The target was the histone-like DNA-binding protein of Rickettsia conorii.

Target sequence: MTITKAKIAAMLSSKLGFSNNLCEEIVHTVFSNILEIAKEQKLTLKNFGSFEVKQKNPRPGINFHTKAPVIIESKKHLRFVPSSKLKALINESTR

Starting minibinder: MDPNDIEIDYEDLTIPSPNKDVVLFEMSSMDESVVKYPIENGAKTPKEILKNSKKALLEMAKQ

In silico complex, binder last:
């Protein structure tokens, strides 16, 4: 199952009583700011985890218009490393 | 790669979670904290809250 900004925003709306649209904007802004910070340095949030930007190796792909092989440039990916506390909670959940 | 590590695809901000609600709850709790920091420091409007969210993240990182 995939966690999306919309799912995070729905839960945030339930917690704060803000509209869903506002919470979607909040989530988008928060993760955009995390990305900006993590580009420069690893961002560690106590008892939650850390965010770092990783650049994956380029991989081959196919241009659908020309059908020629191309190198798909790597995109920056935001990696979340849960804290030890959060990892313990994830592992205790047996689902 | 550690199996407990989570990669986030930023273009869609899709988190490939091991299907556990605890990550969803904790992500939303992190966002809740980022909102509460500007409010506690006097932000009155959604625009002010969002404008100060980067500062909130940096302050949370100091703790």
């Amino acid at each position: 199952m995939t966690i999306t900004k919309a799912k995070i925003a729905a839960m945030l709306s339930s917690k704060l009583g803000f509209s869903n649209n506002l919470c979607e904007e909040i989530v988008h802004t928060v993760f955009s700011n995390i990305l900006e910070i993590a580009k420069e340095q690893k961002l560690t949030l106590k008892n939650f985890g850390s965010f770092e930007v990783k650049q994956k190796n380029p991989r081959p792909g196919i241009n659908f218009h020309t059908k020629a092989p191309v190198i798909i440039e790597s995109k920056k990916h935001l990696r979340f490393v849960p804290s030890s506390k959060l990892k313990a909670l994830i592992n205790e959940s047996t689902r | 790669m550690d199996p407990n590590d989570i990669e986030i695809d930023y273009e869609d901000l899709t988190i490939p979670s091991p299907n556990k609600d605890v990550v969803l709850f904790e992500m939303s709790s992190m966002d809740e904290s980022v909102v509460k920091y500007p409010i506690e420091n006097g932000a009155k409007t959604p625009k002010e809250i969002l404008k100060n969210s980067k500062k909130a993240l940096l302050e949370m990182a100091k703790q």

All structures and binding outcomes here were computed from predicted interfaces, not measured.

The first design changed binder methionine 30 to threonine, glutamate 32 to aspartate and valine 35 to tryptophan, and was predicted to be a far weaker binder than the start. Met30 had sat among the target's Phe31, Leu45 and Phe48, Glu32 against its Lys15 and Leu16, and Val35 against its Leu16, Phe18 and Ile26. The variant could not be placed reliably, so disrupted packing along the first helix was only an inference. The start remained the working design.

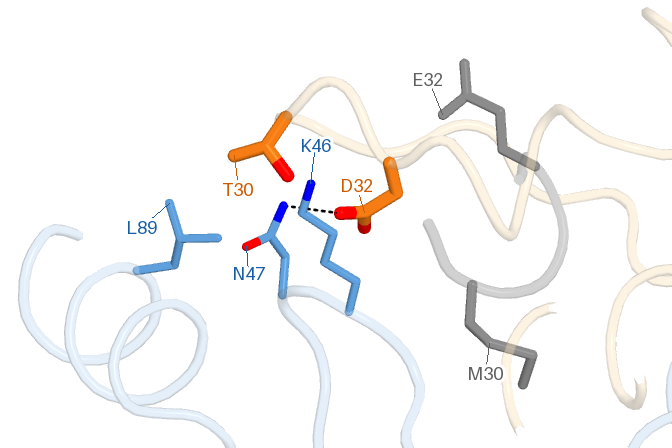
Methionine 30 to threonine and glutamate 32 to aspartate, with the old binder laid onto the new pose, old side chains gray, new ones orange, and target Lys46, Asn47 and Leu89 blue. Throughout, dashed lines are the polar contacts of just the one model drawn; a bond that most other predictions lack is treated as absent in the text.

With tyrosine 10 to glutamate and aspartate 31 to valine, the binder's engagement was predicted to improve. Position 10 traded contacts with target Ser32 and Leu35 for a salt bridge to Lys75 and a backbone hydrogen bond to Lys5. Val31 kept the aspartate's contact with target Leu12 and added Val30, plausibly helping by taking a charge off a hydrophobic surface. Both replacements entered the working design.

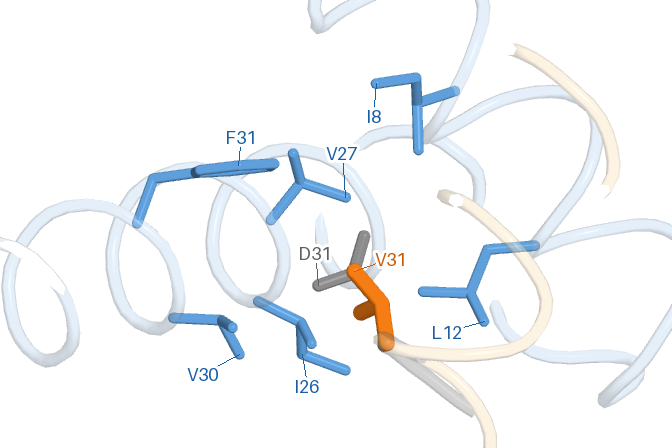
Aspartate 31 to valine, with target Leu12, Val27 and Val30.

A design with aspartate 2 to tryptophan, leucine 13 to phenylalanine and methionine 60 to histidine engaged the target less strongly in the prediction than the working design did. Trp2 packed around target Pro82 and Ile90 but gave up a salt bridge to Lys87. Phe13 reached target Phe80 while losing leucine's packing against Lys5 and Ile8, and His60 set a more polar group against target Leu45. Any of these could have contributed.

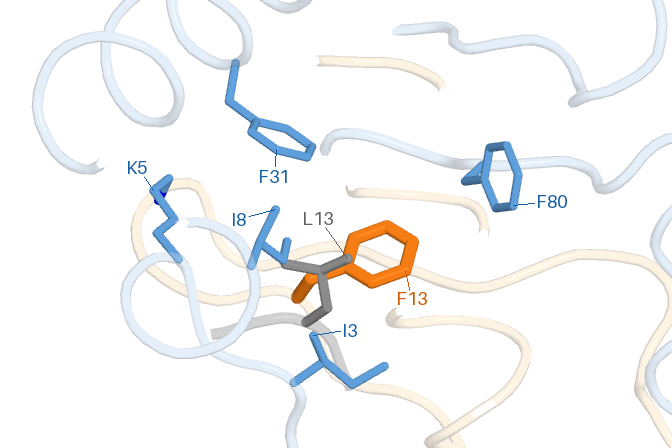
Leucine 13 to phenylalanine, with target Ile3, Lys5, Ile8 and Phe80.

The variant carrying aspartate 2 to glycine, aspartate 12 to lysine and threonine 14 to glycine was about level with the working design in predicted binding. The glycines gave up contacts with target Lys87 and Thr2, and the pose shifted, bringing binder Lys12 to target Pro82 and Lys87. New backbone bonds to target Lys5 may have offset the lost pairing with Phe80. The replacements were not kept.

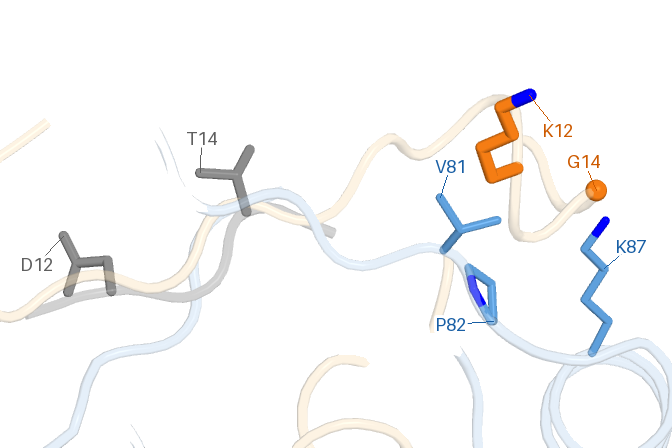
Aspartate 12 to lysine and threonine 14 to glycine, with the old binder overlaid on the new pose beside target Val81, Pro82 and Lys87.

When the binder took on isoleucine 6 to methionine, glutamate 11 to serine and threonine 14 to leucine, its modelled engagement was preserved. Met6 still paired with target Phe80, Ser11 still bonded to target Lys5, and Leu14 still lay against target Thr2. The bonds at positions 6 and 11 came from the backbone, which probably explained their tolerance. The working design stayed unchanged.

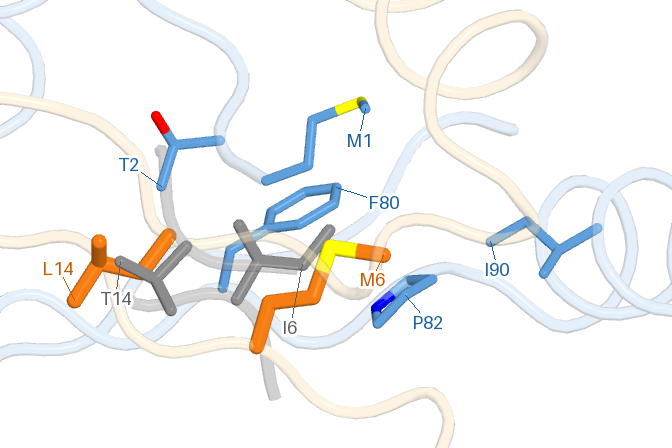
Isoleucine 6 to methionine and threonine 14 to leucine, with target Thr2, Phe80 and Pro82.

The design with leucine 13 to glycine and phenylalanine 25 to lysine was computed to bind less strongly than the working design. Leu13 had nestled against target Ile3, Lys5 and Ile8, and Phe25 had covered target Met11 and Lys15. Both new residues only grazed the target, suggesting that hydrophobic bulk mattered at one or both sites.

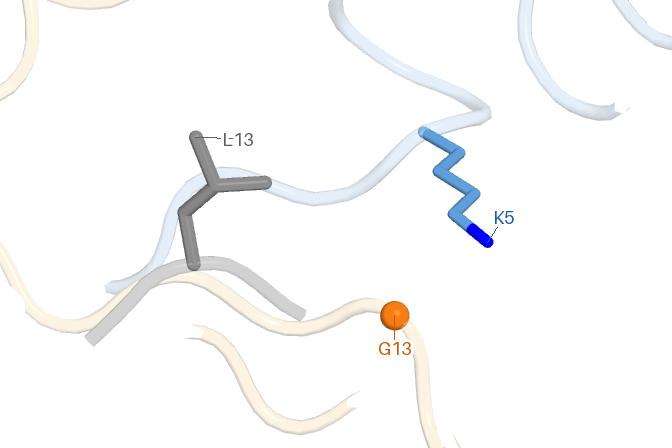
Leucine 13 to glycine near target Lys5, with the old binder overlaid on the new pose.

Changing serine 17 to methionine, proline 18 to tyrosine and leucine 50 to lysine gave a weaker predicted binder than the working design. Met17 picked up target Met1, while position 18 moved from that residue to target Ile90. In the second helix, Lys50 formed a salt bridge with target Glu25 but lost leucine's contact with Ile26. An ion pair may have been poor compensation for that packing.

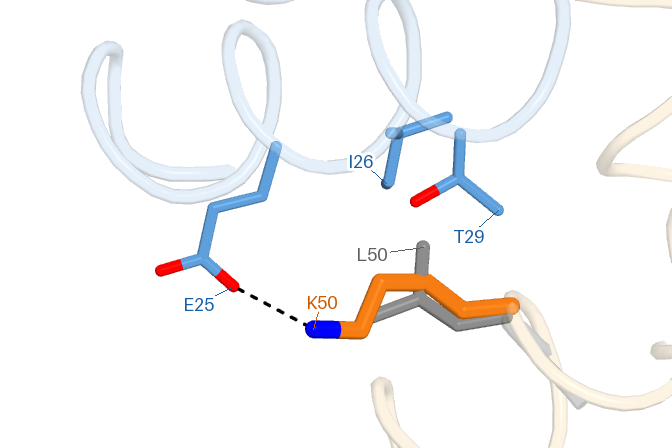
Leucine 50 to lysine, with target Glu25, Ile26 and Thr29.

With glutamate 11 to tyrosine, phenylalanine 25 to aspartate and isoleucine 49 to phenylalanine, engagement was expected to be impaired. Tyr11 kept a backbone bond to target Lys5, and position 49 moved from target Phe18 to Ile26 and Thr29. Asp25 paired with target Lys15 but no longer covered Met11. This again hinted at a role for the Phe25 ring, though it was never replaced alone.

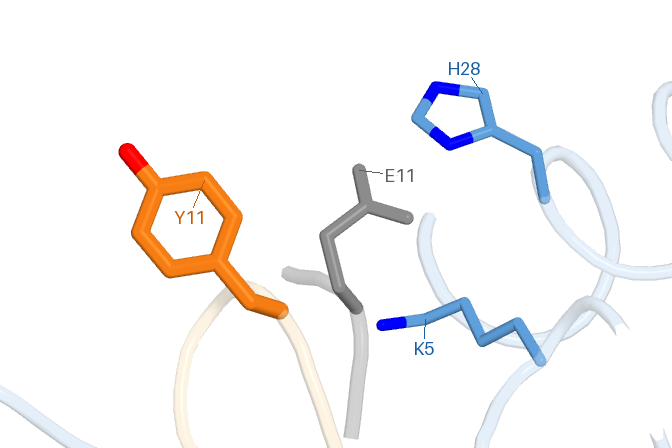
Glutamate 11 to tyrosine, with target Lys5 and His28.

The variant with glutamate 10 to tyrosine and lysine 20 to proline was predicted to bind about as strongly as the working design. Tyr10 exchanged the bonds to target Lys5 and Lys75 for packing against Leu35, Lys76, His77 and Leu78. Pro20 met target Met1 and Ile3, as the lysine had. The replacements may have been neutral or may have cancelled out, and neither was adopted here.

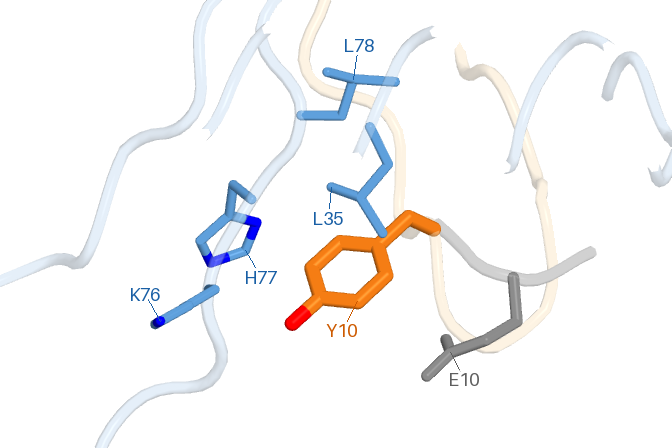
Glutamate 10 to tyrosine, with the old binder overlaid on the new pose beside target Leu35, Lys76, His77 and Leu78.

A design combining isoleucine 6 to methionine, glutamate 26 to isoleucine and glutamine 63 to tryptophan was a weaker modelled binder than the working design. Met6 held its pairing with target Phe80, and Trp63 remained peripheral. Ile26 added target Phe48 and Ile90 to the existing Leu86 contact, but binder Met27 lost its hold on Phe48. The extra packing may thus have come at a neighbour's expense.

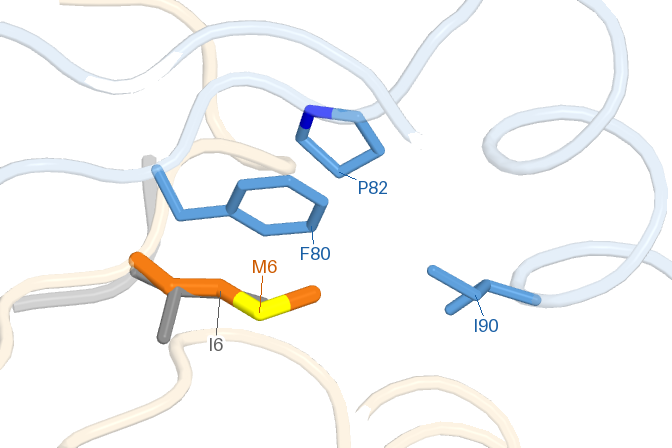
Isoleucine 6 to methionine, with target Phe80, Pro82 and Ile90.

After lysine 20 to methionine and serine 53 to threonine, predicted engagement was essentially unchanged. Met20 rested against target Met1 and Ile3 just as lysine had. Thr53, which also carries a hydroxyl, kept the hydrogen bond to target Asn33 and added contact with Val30. Both seemed to fill the old roles, and neither was carried forward.

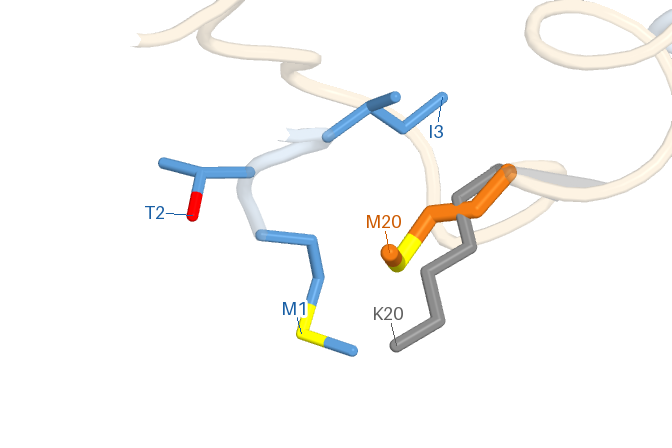
Lysine 20 to methionine, with target Met1, Thr2 and Ile3.

The design with methionine 1 to aspartate, aspartate 12 to asparagine and valine 31 to threonine was computed to engage slightly more strongly than the working design. Binder position 1 still made no lasting contact, and position 12 still only brushed the target. Thr31 kept target Leu12 but lost Val30. The contacts did not explain the small gain. This became the working design.

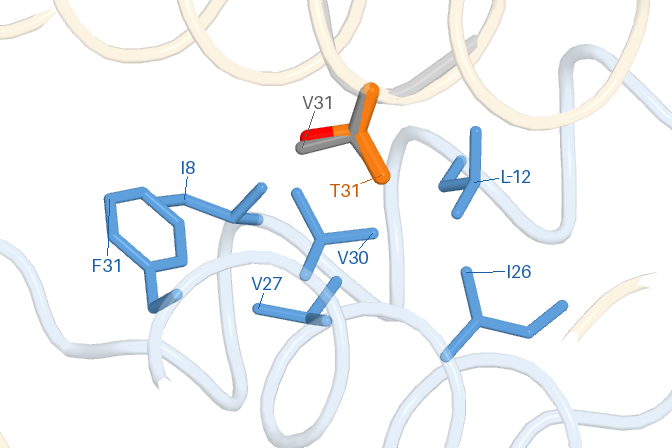
Valine 31 to threonine, with target Leu12, Val27 and Val30.

Changing aspartate 1 to methionine, aspartate 2 to glycine and lysine 20 to proline gave a stronger predicted binder than the working design. The binder's first two residues had little contact before or after. Pro20 retained the packing against target Met1 and Ile3 while removing a positive charge near target Lys7, and proline also suits the start of a helix. Either effect could have helped, although Pro20 had brought no net gain alongside Tyr10. All three replacements were kept.

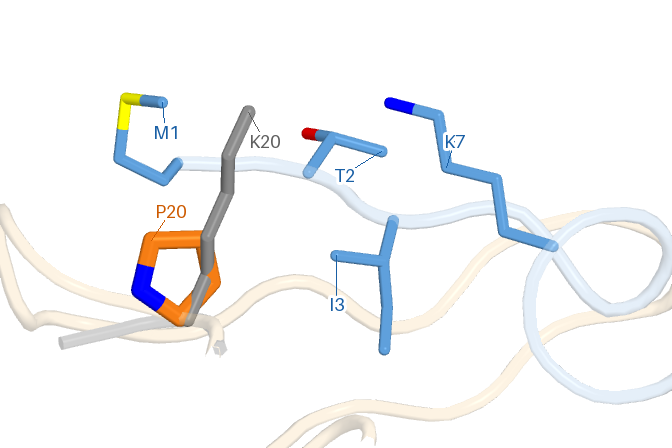
Lysine 20 to proline, with target Met1, Ile3 and Lys7.

With serine 29 to lysine and threonine 31 to valine, engagement was expected to hold steady. Lys29 lost serine's hydrogen bond to target Lys15, but binder Ser28 formed one instead, perhaps compensating. Val31 stayed on target Leu12 and swapped Val27 for Val30, consistent with either small branched residue fitting there. The working design was retained.

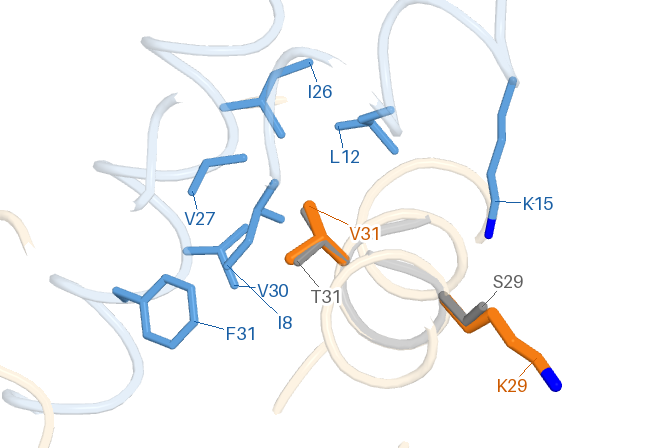
Threonine 31 to valine and serine 29 to lysine, with target Leu12, Lys15, Val27 and Val30.

The variant with asparagine 12 to lysine, serine 17 to arginine and glutamate 32 to alanine bound less strongly in the prediction than the working design did. Lys12 kept the contact with target Thr2, and Arg17 stayed at the fringe. Ala32 lost glutamate's salt bridge to target Lys15 and most of its packing against Lys15 and Leu16. That loss, or added positive charge facing a lysine-rich target, may have been responsible.

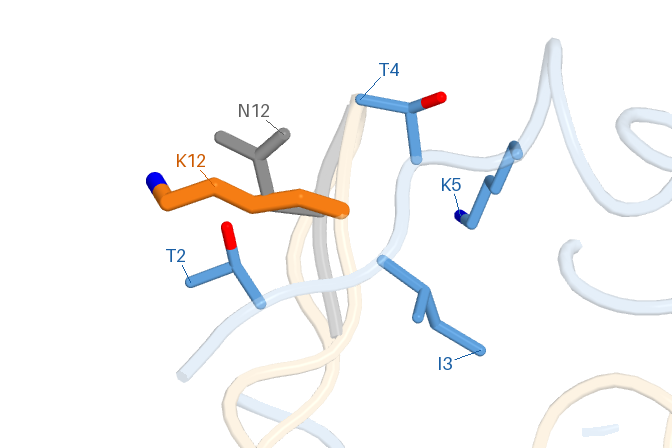
Asparagine 12 to lysine, with target Thr2, Ile3, Thr4 and Lys5.

The design with glutamate 32 to valine and proline 46 to isoleucine was probably a weaker binder than the working design, according to the prediction. Both kept their packing partners and widened their reach, Val32 to target Leu12 and Ile46 to target Phe18. However, the salt bridge to target Lys15 was again missing, and the extra hydrophobic contact may not have made up for it.

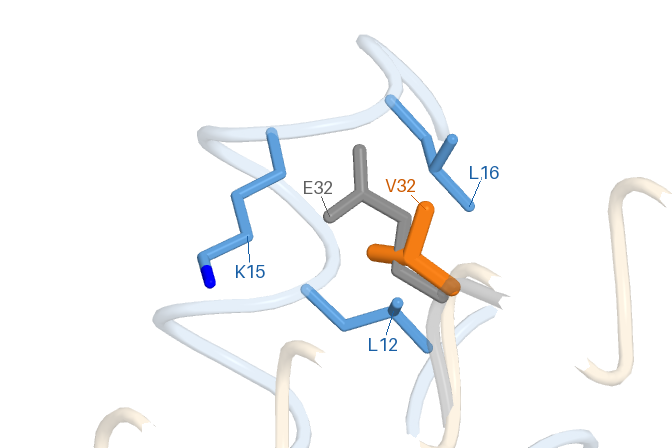
Glutamate 32 to valine, with target Leu12, Lys15 and Leu16.

When the binder took on aspartate 9 to lysine, glutamate 10 to tyrosine and threonine 31 to valine, its modelled engagement was severely impaired. Position 9 lost its backbone bond to target Lys5, and position 10 its salt bridge to target Lys75, while Val31 again met target Leu12 and Val30. Tyr10 and Val31 had each been tolerated in other designs, so suspicion fell on the charge reversal at position 9, or on the combined loss of neighbouring acids near target lysines.

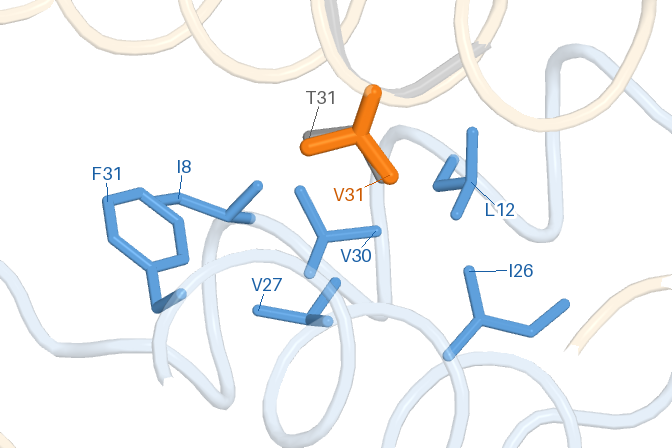
Threonine 31 to valine, with target Leu12, Val27 and Val30.

A design with asparagine 12 to tyrosine, threonine 31 to glutamate and lysine 54 to histidine was predicted to engage less strongly than the working design. Position 12 moved from target Thr2 to Thr4. Glu31 placed a carboxylate among target Leu12, Val27 and Val30, and His54 stayed against target Asn33 and Ile37 but lost the salt bridge to Glu36. Burying a charge and breaking an ion pair were both plausible costs.

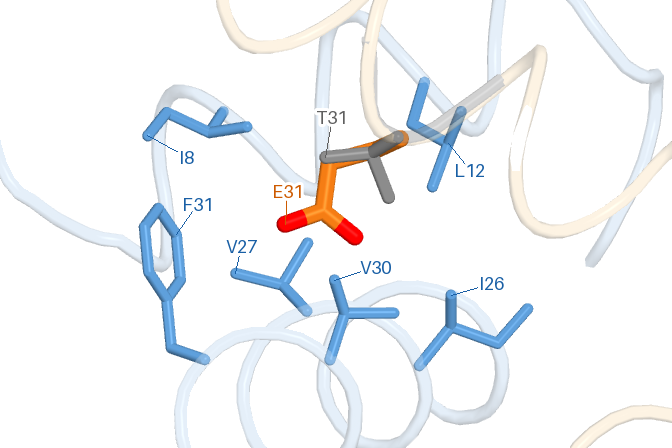
Threonine 31 to glutamate, with target Leu12, Val27 and Val30.

The best design overall was the last working design: MGPNDIEIDEENLTIPSPNPDVVLFEMSSMTESVVKYPIENGAKTPKEILKNSKKALLEMAKQ

It was predicted to bind far better than the start, with a confidently modelled interface. Its net replacements were aspartate 2 to glycine, tyrosine 10 to glutamate, aspartate 12 to asparagine, lysine 20 to proline and aspartate 31 to threonine.

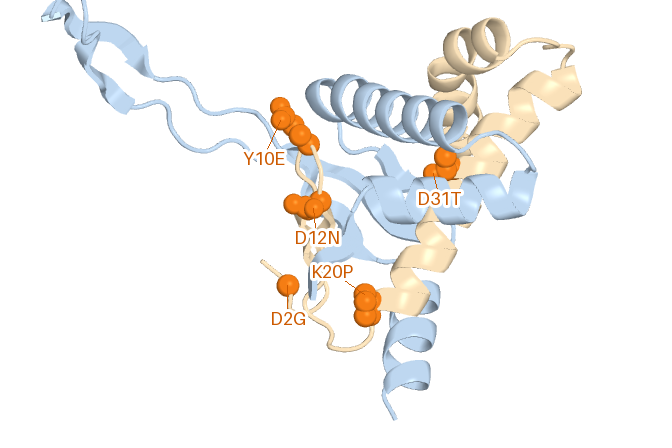
The whole final complex, with the target pale blue, the binder pale orange and the side chains that differ from the start as orange spheres.

The predictions favored a binder that covered the target's hydrophobic surface and met its charges at the edges, although replacements always came in groups and individual preferences were therefore inferred. In the binder's strands, Ile6 and Ile8 paired with target Phe80 and Leu78, and Leu13 and Ile15 with target Ile3 and Met1. The first helix supplied nonpolar bulk through Leu24, Phe25, Met27, Met30 and Val35, and the second through Leu50, Leu57 and Met60. Binder position 31, facing target Leu12, did best with a small uncharged residue such as threonine or valine.

Around this core, the predictions favored an acidic loop at binder positions 9 and 10 near target Lys5 and Lys75, glutamate at 32 for target Lys15, lysine at 54 for target Glu36, and possibly proline at 20 near target Lys7. They disfavored designs that put an acid at 31, made positions 13, 25, 30 or 50 small or polar, or gave up the charge pairing at 32 or 54. Adding hydrophobic contacts elsewhere did not reliably repay such losses.